The target was a DUF4265 domain-containing protein from Cytophagales.

Target sequence: MHKSRQESLSDSYTKVYFHFFNTVLDEDYTESLWAQVVNAEEGKYRLDNIPFFVKSYALADIVYAQLQNEELVVQGLVAESGNSTLQIIFFKEKLIHQVQNKLESMGCDWEGSHLPDYFSVNIPKQLVYKPIERYLQELEKQEVLSYREACLAHGSS

Starting nanobody, numbered sequentially along the chain: EVQLVESGGGLVQPGGSLTLSCAASGFTFKAYDFAWYRQAPGKKRELVAGVFLDGITSYMDSVKGRFTISRDNAKNSVYLQMNSLRAEDTAVYYCAALSVFEEEPEDMYWGQGTLVTVSS

Modelled complex:
């Protein structure tokens, strides 16, 4: 049994920051994630959150980050974990718990955001993605939700 | 078919007010960010105000305190309340939408625009 995330965050964990641009609003956005320090001298950190908005990164990826204005700003990927990231917005609130439970039963992890209808999903590298994809595509077709394959490390078959 | 239809433009005296509306159809409204842009004759289109899916708003400096953007997910509509209008606010105003999962300008949807004239 592992320690709670908050207890672990007091040891070798820090915040890393992603900067990205929102085209519609013509503004830079920042998302911060908790990360485990892998090698501070080399600027290497392992992500410990499932990204909510940033693309191309997944839980447990190792990233390179540099200190800029008191923030560790992510510059790029060092090593893929092999996990994938989905980002989901719900249109039908009554089905949120049912879908979250189904994804958990398939082996996925999820994290909530400050938006009650929006959450991120981790697909561990050992899972087969196609059944999860079919499930979500059917829900999207029924207008239950919309989702993005923010980081897809799994094979297409 | 995706459509954004602006209305509410017109002629107004300096210091006056107008409310612009943008009625959206053909997509799931709550999954989009919205913005108002404007274009004066001979000038490039510029962002005026934006509203995120979570209700967070952004404004260009010259309209802060005078303009208010809002969205009504139940009515599939975006609004721009314009107060204390100035001659420099004269432009065609466009509603724009982008899915929260898209990032490129070519993925934006645009309305046809509504003319606002502030006569000196």
């Amino acid at each position: 049994m592992h320690k709670s995330r908050q207890e672990s965050l007091s040891d070798s964990y820090t915040k890393v920051y992603f900067h990205f641009f929102n085209t519609v609003l013509d503004e830079d956005y920042t998302e911060s994630l908790w990360a485990q320090v892998v090698n501070a001298e080399e600027g290497k950190y392992r992500l410990d959150n499932i990204p909510f908005f940033v693309k191309s990164y997944a839980l447990a990826d190792i990233v390179y980050a540099q200190l800029q204005n008191e923030e560790l700003v992510v510059q790029g990927l060092v090593a893929e974990s092999g996990n994938s990231t989905l980002q989901i917005i719900f249109f039908k609130e009554k089905l949120i718990h049912q879908v979250q439970n189904k994804l958990e039963s398939m082996g996925c992890d999820w994290e909530g955001s400050h938006l009650p209808d929006y959450f991120s999903v981790n697909i561990p590298k050992q899972l087969v993605y196609k059944p999860i994809e079919r499930y979500l595509q059917e829900l999207e077709k029924q207008e239950v939700l919309s989702y993005r394959e923010a980081c897809l490390a799994h094979g297409s078959s | 078919e995706v459509q954004l239809v602006e209305s509410g433009g017109g002629l107004v005296q300096p210091g006056g007010s107008l409310t612009l509306s943008c009625a959206a159809s053909g997509f799931t409204f709550k999954a989009y960010d919205f913005a108002w842009y404007r274009q004066a004759p001979g000038k490039k289109r510029e962002l005026v105000a934006g509203v995120f899916l979570d209700g967070i708003t952004s404004y260009m400096d010259s309209v802060k305190g005078r303009f208010t953007i809002s969205r009504d997910n139940a009515k599939n509509s975006v609004y721009l309340q314009m107060n204390s209008l100035r001659a420099e606010d004269t432009a065609v105003y466009y509603c724009a939408a982008l899915s929260v999962f898209e990032e490129e300008p070519e993925d934006m949807y645009w309305g046809q625009g509504t003319l606002v004239t502030v006569s000196s």

All structures and binding effects described here came from computation, and none was measured.

## Trial 1: Positions 34, 58 and 101

The starting nanobody, as the first template, received three substitutions: phenylalanine 34 to leucine, serine 58 to lysine and phenylalanine 101 to proline. Phe34 in CDR1 had grazed target Val24 and Leu25, and Ser58 in CDR2 had hydrogen-bonded to target Glu27. Phe101 in CDR3 had nestled among target Gln87, Ile88, Ile89, Tyr118, Ser146, Tyr147 and Arg148, with a backbone hydrogen bond to that arginine.

What these substitutions did to predicted binding was weaken it, and the template stayed. No reliable pose emerged. Proline lacks both an aromatic ring and a backbone amide hydrogen, making it a plausible cause, but its effect was not isolated.

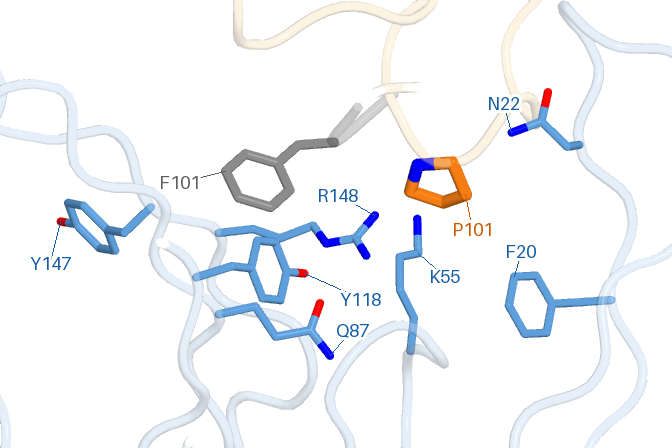
Phenylalanine 101 (gray) to proline (orange), overlaid on the earlier pose, with target residues including Gln87, Tyr118, Tyr147 and Arg148 in blue. Dashes in these pictures mark polar contacts in a single prediction; the description keeps to bonds found in a majority of the models.

## Trial 2: Positions 50, 52 and 101

This trial combined glycine 50 to valine, phenylalanine 52 to serine and phenylalanine 101 to histidine. In CDR2, Gly50 had brushed target Leu25, while Phe52 had rested against target Asn22, Leu25 and Tyr29. Phe101 had occupied the site around target Ile89 and Tyr147.

The combination tended to worsen modelled binding and was set aside. The variant could not be placed with confidence. Exchanging two phenylalanines for smaller, more polar residues probably cost hydrophobic burial, though the valine may also have contributed.

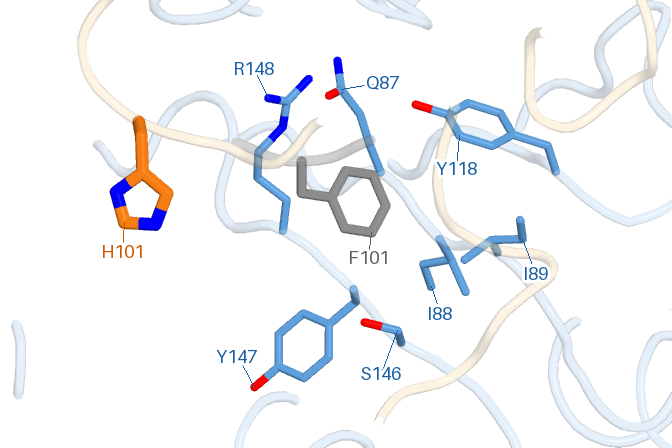
Phenylalanine 101 to histidine, overlaid on the earlier pose, with target Gln87, Ile89, Tyr118, Tyr147 and Arg148.

## Trial 3: Position 103

The substitution was glutamate 103 to tyrosine, in CDR3. The glutamate had lain against target Lys55, formed salt bridges with it and target Arg148, and hydrogen-bonded through its backbone to target Thr23.

This variant was predicted to bind less tightly than the template and was dropped. Its pose was too uncertain to assign contacts. A neutral ring cannot form salt bridges, so the loss of charge pairing was a likely reason.

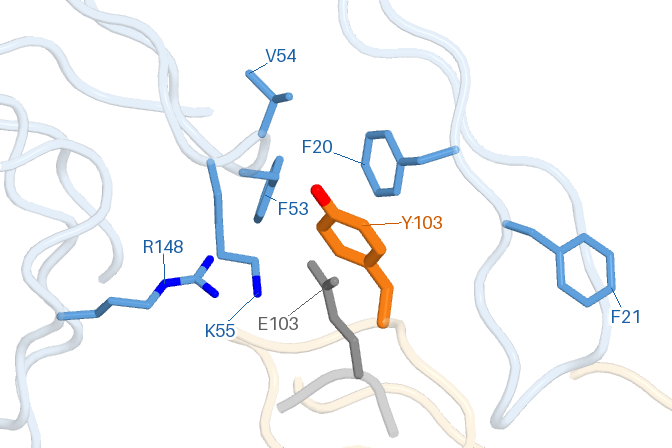
Glutamate 103 to tyrosine, with target Phe20, Phe21, Lys55 and Arg148.

## Trial 4: Position 101

Phenylalanine 101 to aspartate was tried alone, replacing the CDR3 ring that had contacted target Gln87 to Ile89, Tyr118 and Ser146 to Arg148.

In predicted binding, the variant was impaired, so the template was retained. There was no dependable model of the complex. A short, charged side chain would be costly to bury among the target's isoleucines and tyrosines. A need for a large nonpolar residue here would also fit the proline and histidine variants.

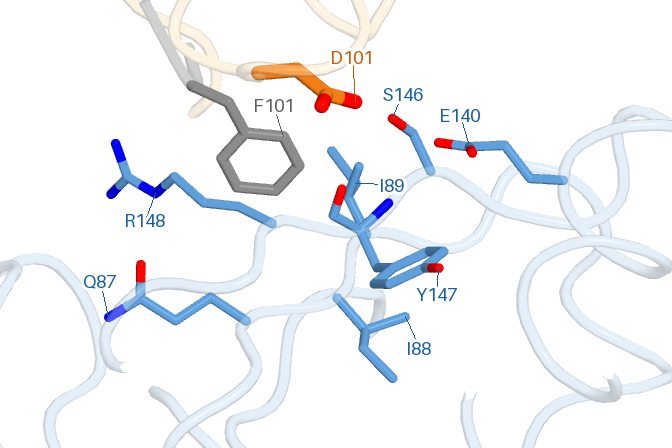
Phenylalanine 101 to aspartate, overlaid on the earlier pose, with target Gln87, Ile89, Glu140, Tyr147 and Arg148.

## Trial 5: Position 54

Aspartate 54 to arginine reversed a charge in CDR2. The aspartate had hydrogen-bonded to target His114 and leaned on target Leu115.

Modelled engagement of the target waned, and the aspartate stayed. The arginine's contacts could not be established. Its length and positive charge may have been poorly suited to a spot where a short acid had partnered a histidine.

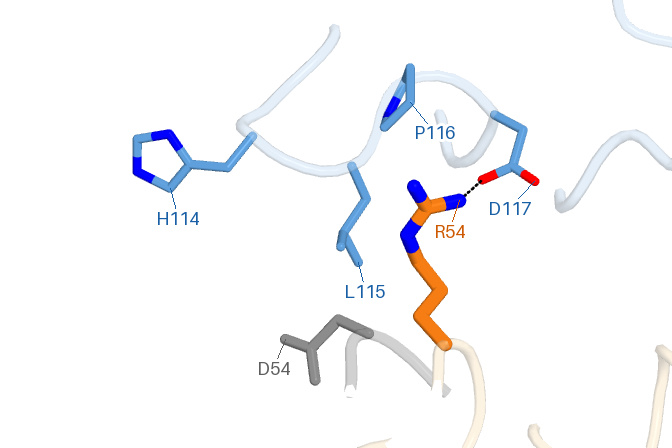
Aspartate 54 to arginine, with target His114, Leu115, Pro116 and Asp117.

## Trial 6: Position 50

Glycine 50 to glutamine added a side chain in CDR2 where the binder had only skimmed target Leu25.

The computed effect was to weaken binding, and the substitution was not kept. No trustworthy pose was available to explain it. There may have been little room for a side chain here, which would be consistent with the valine-containing variant in trial 2.

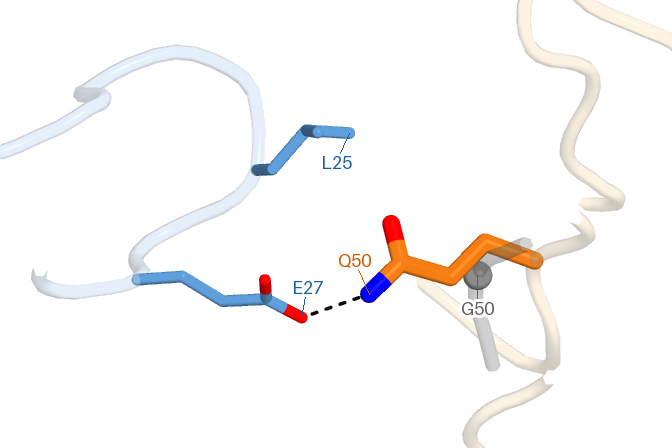
Glycine 50 to glutamine, with target Leu25 and Glu27.

## Trial 7: Position 52

Phenylalanine 52 to leucine replaced the CDR2 ring that had rested on target Asn22, Leu25 and Tyr29.

This substitution improved predicted binding by a large margin, and the variant became the template. Leu52 kept target Leu25 and Tyr29 but exchanged Asn22 for Val24, while the binder's framework Tyr37 lost its hydrogen bond to the Val24 backbone. A smaller, branched side chain that remained hydrophobic probably fitted this aliphatic target loop better than a flat ring.

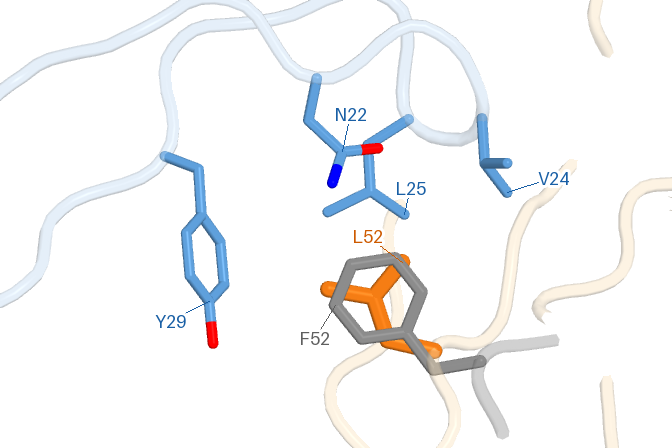
Phenylalanine 52 to leucine, with target Asn22, Val24, Leu25 and Tyr29.

## Trial 8: Position 53

The neighboring CDR2 substitution was leucine 53 to phenylalanine. The leucine had contacted target Leu115.

The variant was expected to bind about as tightly as the template, which stayed in place. The new ring kept Leu115 and also reached the target's own Phe53, Ile89 and Tyr118. The contacts did not explain why this broader hydrophobic footprint brought no clear gain.

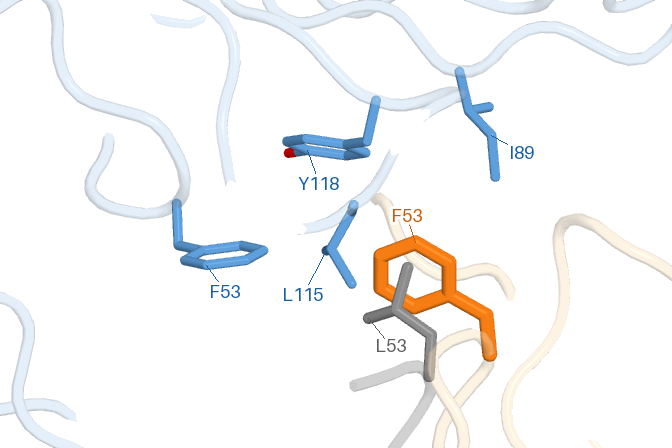
Binder leucine 53 to phenylalanine, with target Phe53, Ile89, Leu115 and Tyr118.

## Trial 9: Position 31

Alanine 31 to isoleucine enlarged a CDR1 residue that had sat against target Ile89 and Phe91.

Binding-wise, the variant was predicted to be impaired, and it was discarded. Isoleucine met the same target residues and found no new partner. Its branched bulk may have crowded a close approach, although the contacts alone did not show this.

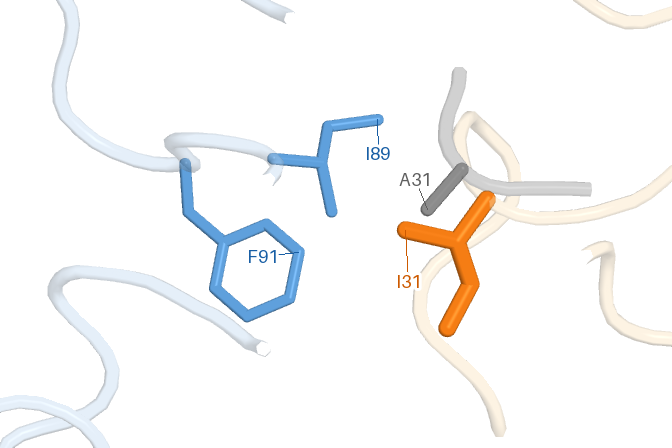
Alanine 31 to isoleucine, with target Ile89 and Phe91.

## Trial 10: Position 105

Proline 105 to glutamate altered a CDR3 residue whose ring had lain against target Thr23.

Predicted engagement intensified, and Glu105 joined Leu52 in the template. The glutamate only grazed Thr23, and binder Leu98 lost its contact with that residue, so direct packing did not account for the gain. Removing proline's backbone constraint may have let CDR3 settle more favorably, or the added charge may have helped.

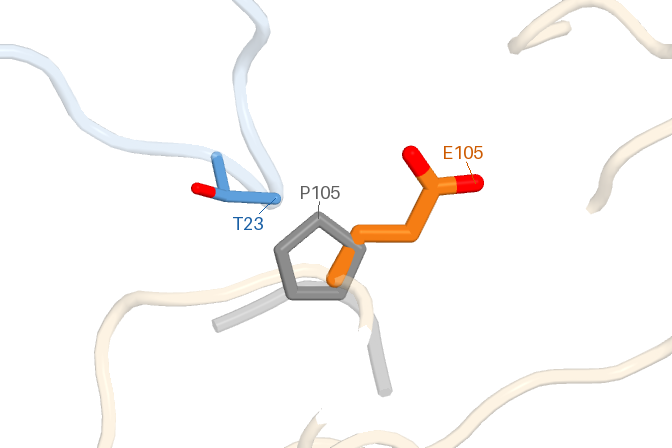
Proline 105 to glutamate, with target Thr23.

## Trial 11: Position 104

Glutamate 104 to aspartate shortened a CDR3 acid that had made only marginal contact with target Thr23.

The substitution left computed binding much as it was and was not adopted. Aspartate stayed equally peripheral, which probably explained the tolerance. Elsewhere, binder Asp54 lost its hydrogen bond to target His114, suggesting that this bond was dispensable.

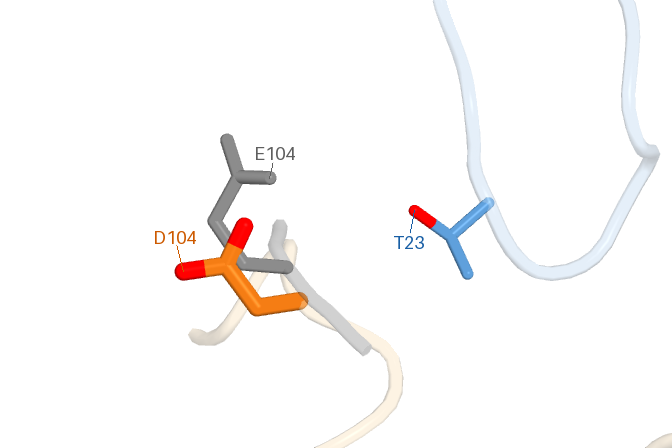
Glutamate 104 to aspartate, with target Thr23.

## Trial 12: Position 28

Threonine 28 to methionine lengthened a CDR1 side chain that had rested on target Phe91.

This change tended to leave modelled binding alone, and the template kept its threonine. Methionine also lay against Phe91 and gained no other partner, so its extra nonpolar length apparently went unused.

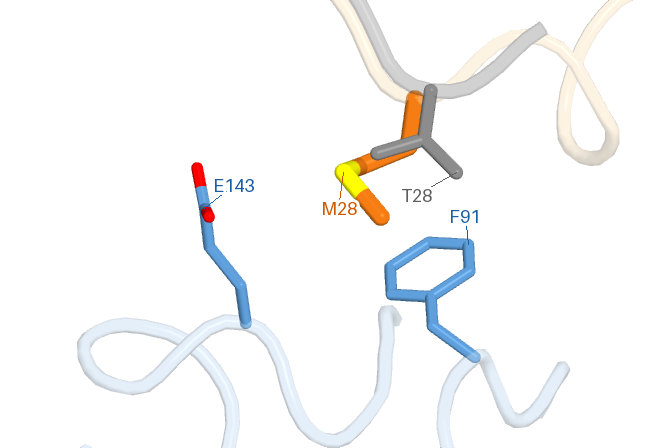
Threonine 28 to methionine, with target Phe91 and Glu143.

## Trial 13: Position 33

Aspartate 33 to isoleucine put a hydrophobic residue in CDR1 where the acid had contacted target Val24.

The variant was predicted to bind far less tightly than the template and was rejected. Ile33 still met Val24, but the surrounding contacts shifted. Binder Leu52 lost target Val24, binder Ile56 lost target Leu25, and binder Ser58 lost its hydrogen bond to the Leu25 backbone. Binder Leu47 and Met108 instead met Leu25 and Val24, respectively. Although isoleucine would seem a natural partner for valine, it probably disturbed the way CDR2 held this loop.

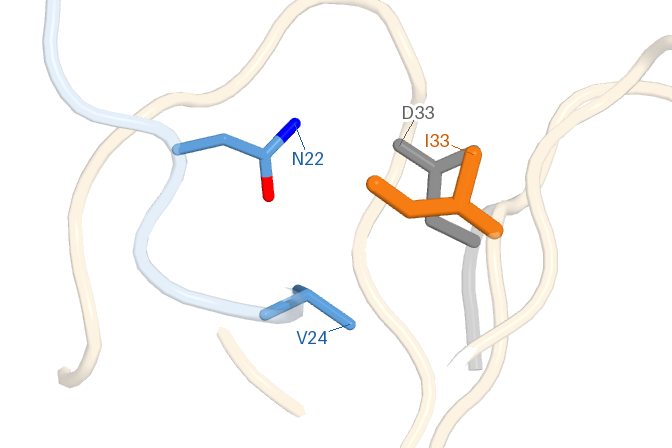
Aspartate 33 to isoleucine, with target Asn22 and Val24.

## Trial 14: Position 28

Threonine 28 to isoleucine kept the branching of this CDR1 residue beside target Phe91 but removed its hydroxyl.

In predicted binding, the variant was essentially unchanged, and it was not carried forward. Isoleucine retained Phe91 and also reached target Glu143. Together with the methionine result, this suggested a tolerant position where extra contact counted for little.

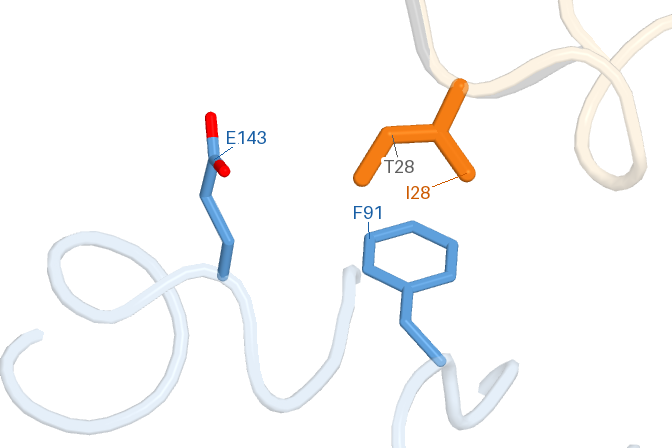
Threonine 28 to isoleucine, with target Phe91 and Glu143.

## Trial 15: Positions 28, 31 and 53

Threonine 28 to valine and alanine 31 to glycine in CDR1 were combined with leucine 53 to phenylalanine in CDR2. On the target, the threonine had touched Phe91, the alanine Ile89 and Phe91, and the leucine Leu115.

Computed engagement intensified, and all three substitutions entered the template. Val28 contacted target Phe91 and Glu143, while Gly31 only brushed its former partners. Binder Phe53 spread across target Phe53, Ile89, Leu115 and Tyr118, and binder Asp54 lost its hydrogen bond to target His114.

Phenylalanine alone had been neutral on an earlier template. Since positions 31 and 53 both bordered target Ile89, glycine may have made room for the ring, but no single substitution could be credited.

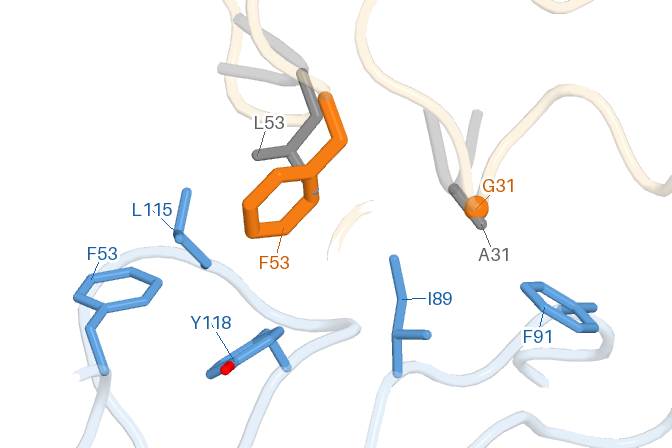
Binder leucine 53 to phenylalanine and alanine 31 to glycine, with target Phe53, Ile89, Phe91, Leu115 and Tyr118.

## Trial 16: Position 103

Glutamate 103 to leucine removed the CDR3 charge that had paired with target Lys55 and Arg148, at a residue whose backbone had bonded to target Thr23.

What this did to predicted binding was weaken it, so the glutamate stayed. Leucine preserved the backbone hydrogen bond but lost the salt bridges and the packing against Lys55. As with tyrosine, the missing negative charge was the likely cause.

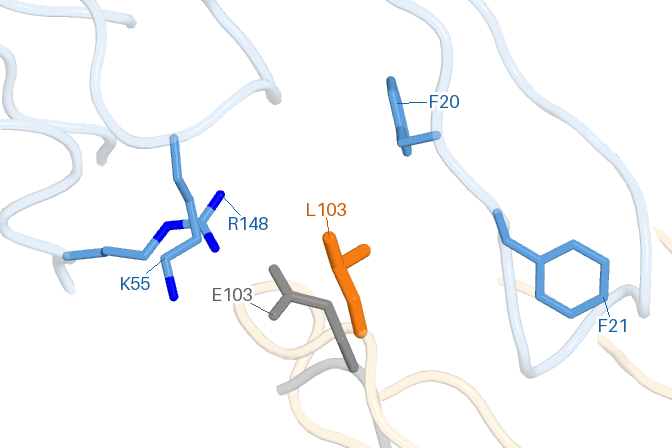
Glutamate 103 to leucine, with target Phe20, Phe21, Lys55 and Arg148.

## The resulting design

The best design overall came from trial 15. It carried threonine 28 to valine, alanine 31 to glycine, phenylalanine 52 to leucine, leucine 53 to phenylalanine and proline 105 to glutamate. Its interface was modelled with confidence, and its predicted binding was far better than that of the starting nanobody.

Final sequence: EVQLVESGGGLVQPGGSLTLSCAASGFVFKGYDFAWYRQAPGKKRELVAGVLFDGITSYMDSVKGRFTISRDNAKNSVYLQMNSLRAEDTAVYYCAALSVFEEEEEDMYWGQGTLVTVSS

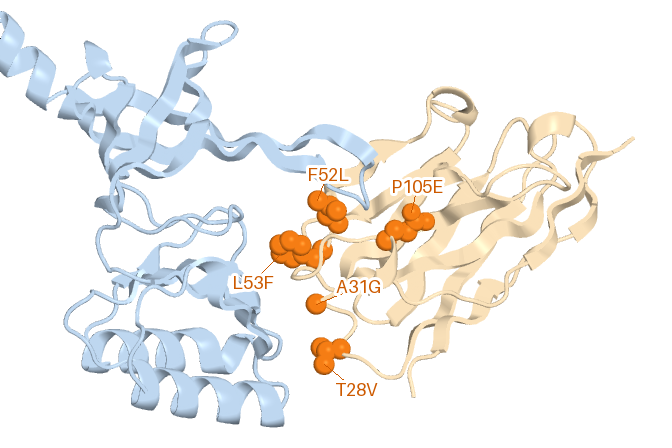
The final complex, with the target in pale blue, the binder in pale orange and side chains that differ from the start as orange spheres.

## What the predictions favored

In CDR3, the predictions favored phenylalanine at 101, set among target Ile89, Tyr118 and Tyr147, and glutamate at 103, paired with target Lys55 and Arg148. Every variant that replaced either fared worse. Glutamate was preferred to proline at 105, for reasons the contacts left open.

Against the target's Val24 and Leu25 loop, they favored leucine at binder position 52, which gave the largest modelled gain, with Asp33 and Gly50 retained. Binder Ile56 and Ser58 supported this patch through packing and a hydrogen bond to the Leu25 backbone. Near target Ile89 and Phe91, binder Phe53, Gly31 and Val28 were favored as a set, alongside an untested salt bridge from binder Lys30 to target Asp117.

Position 28 tolerated several side chains, and 104 accepted either acid. The predictions argued against losing the phenylalanine at 101 or the charge at 103, adding bulk at 31 or 50, placing arginine at 54 and, especially, placing isoleucine at 33.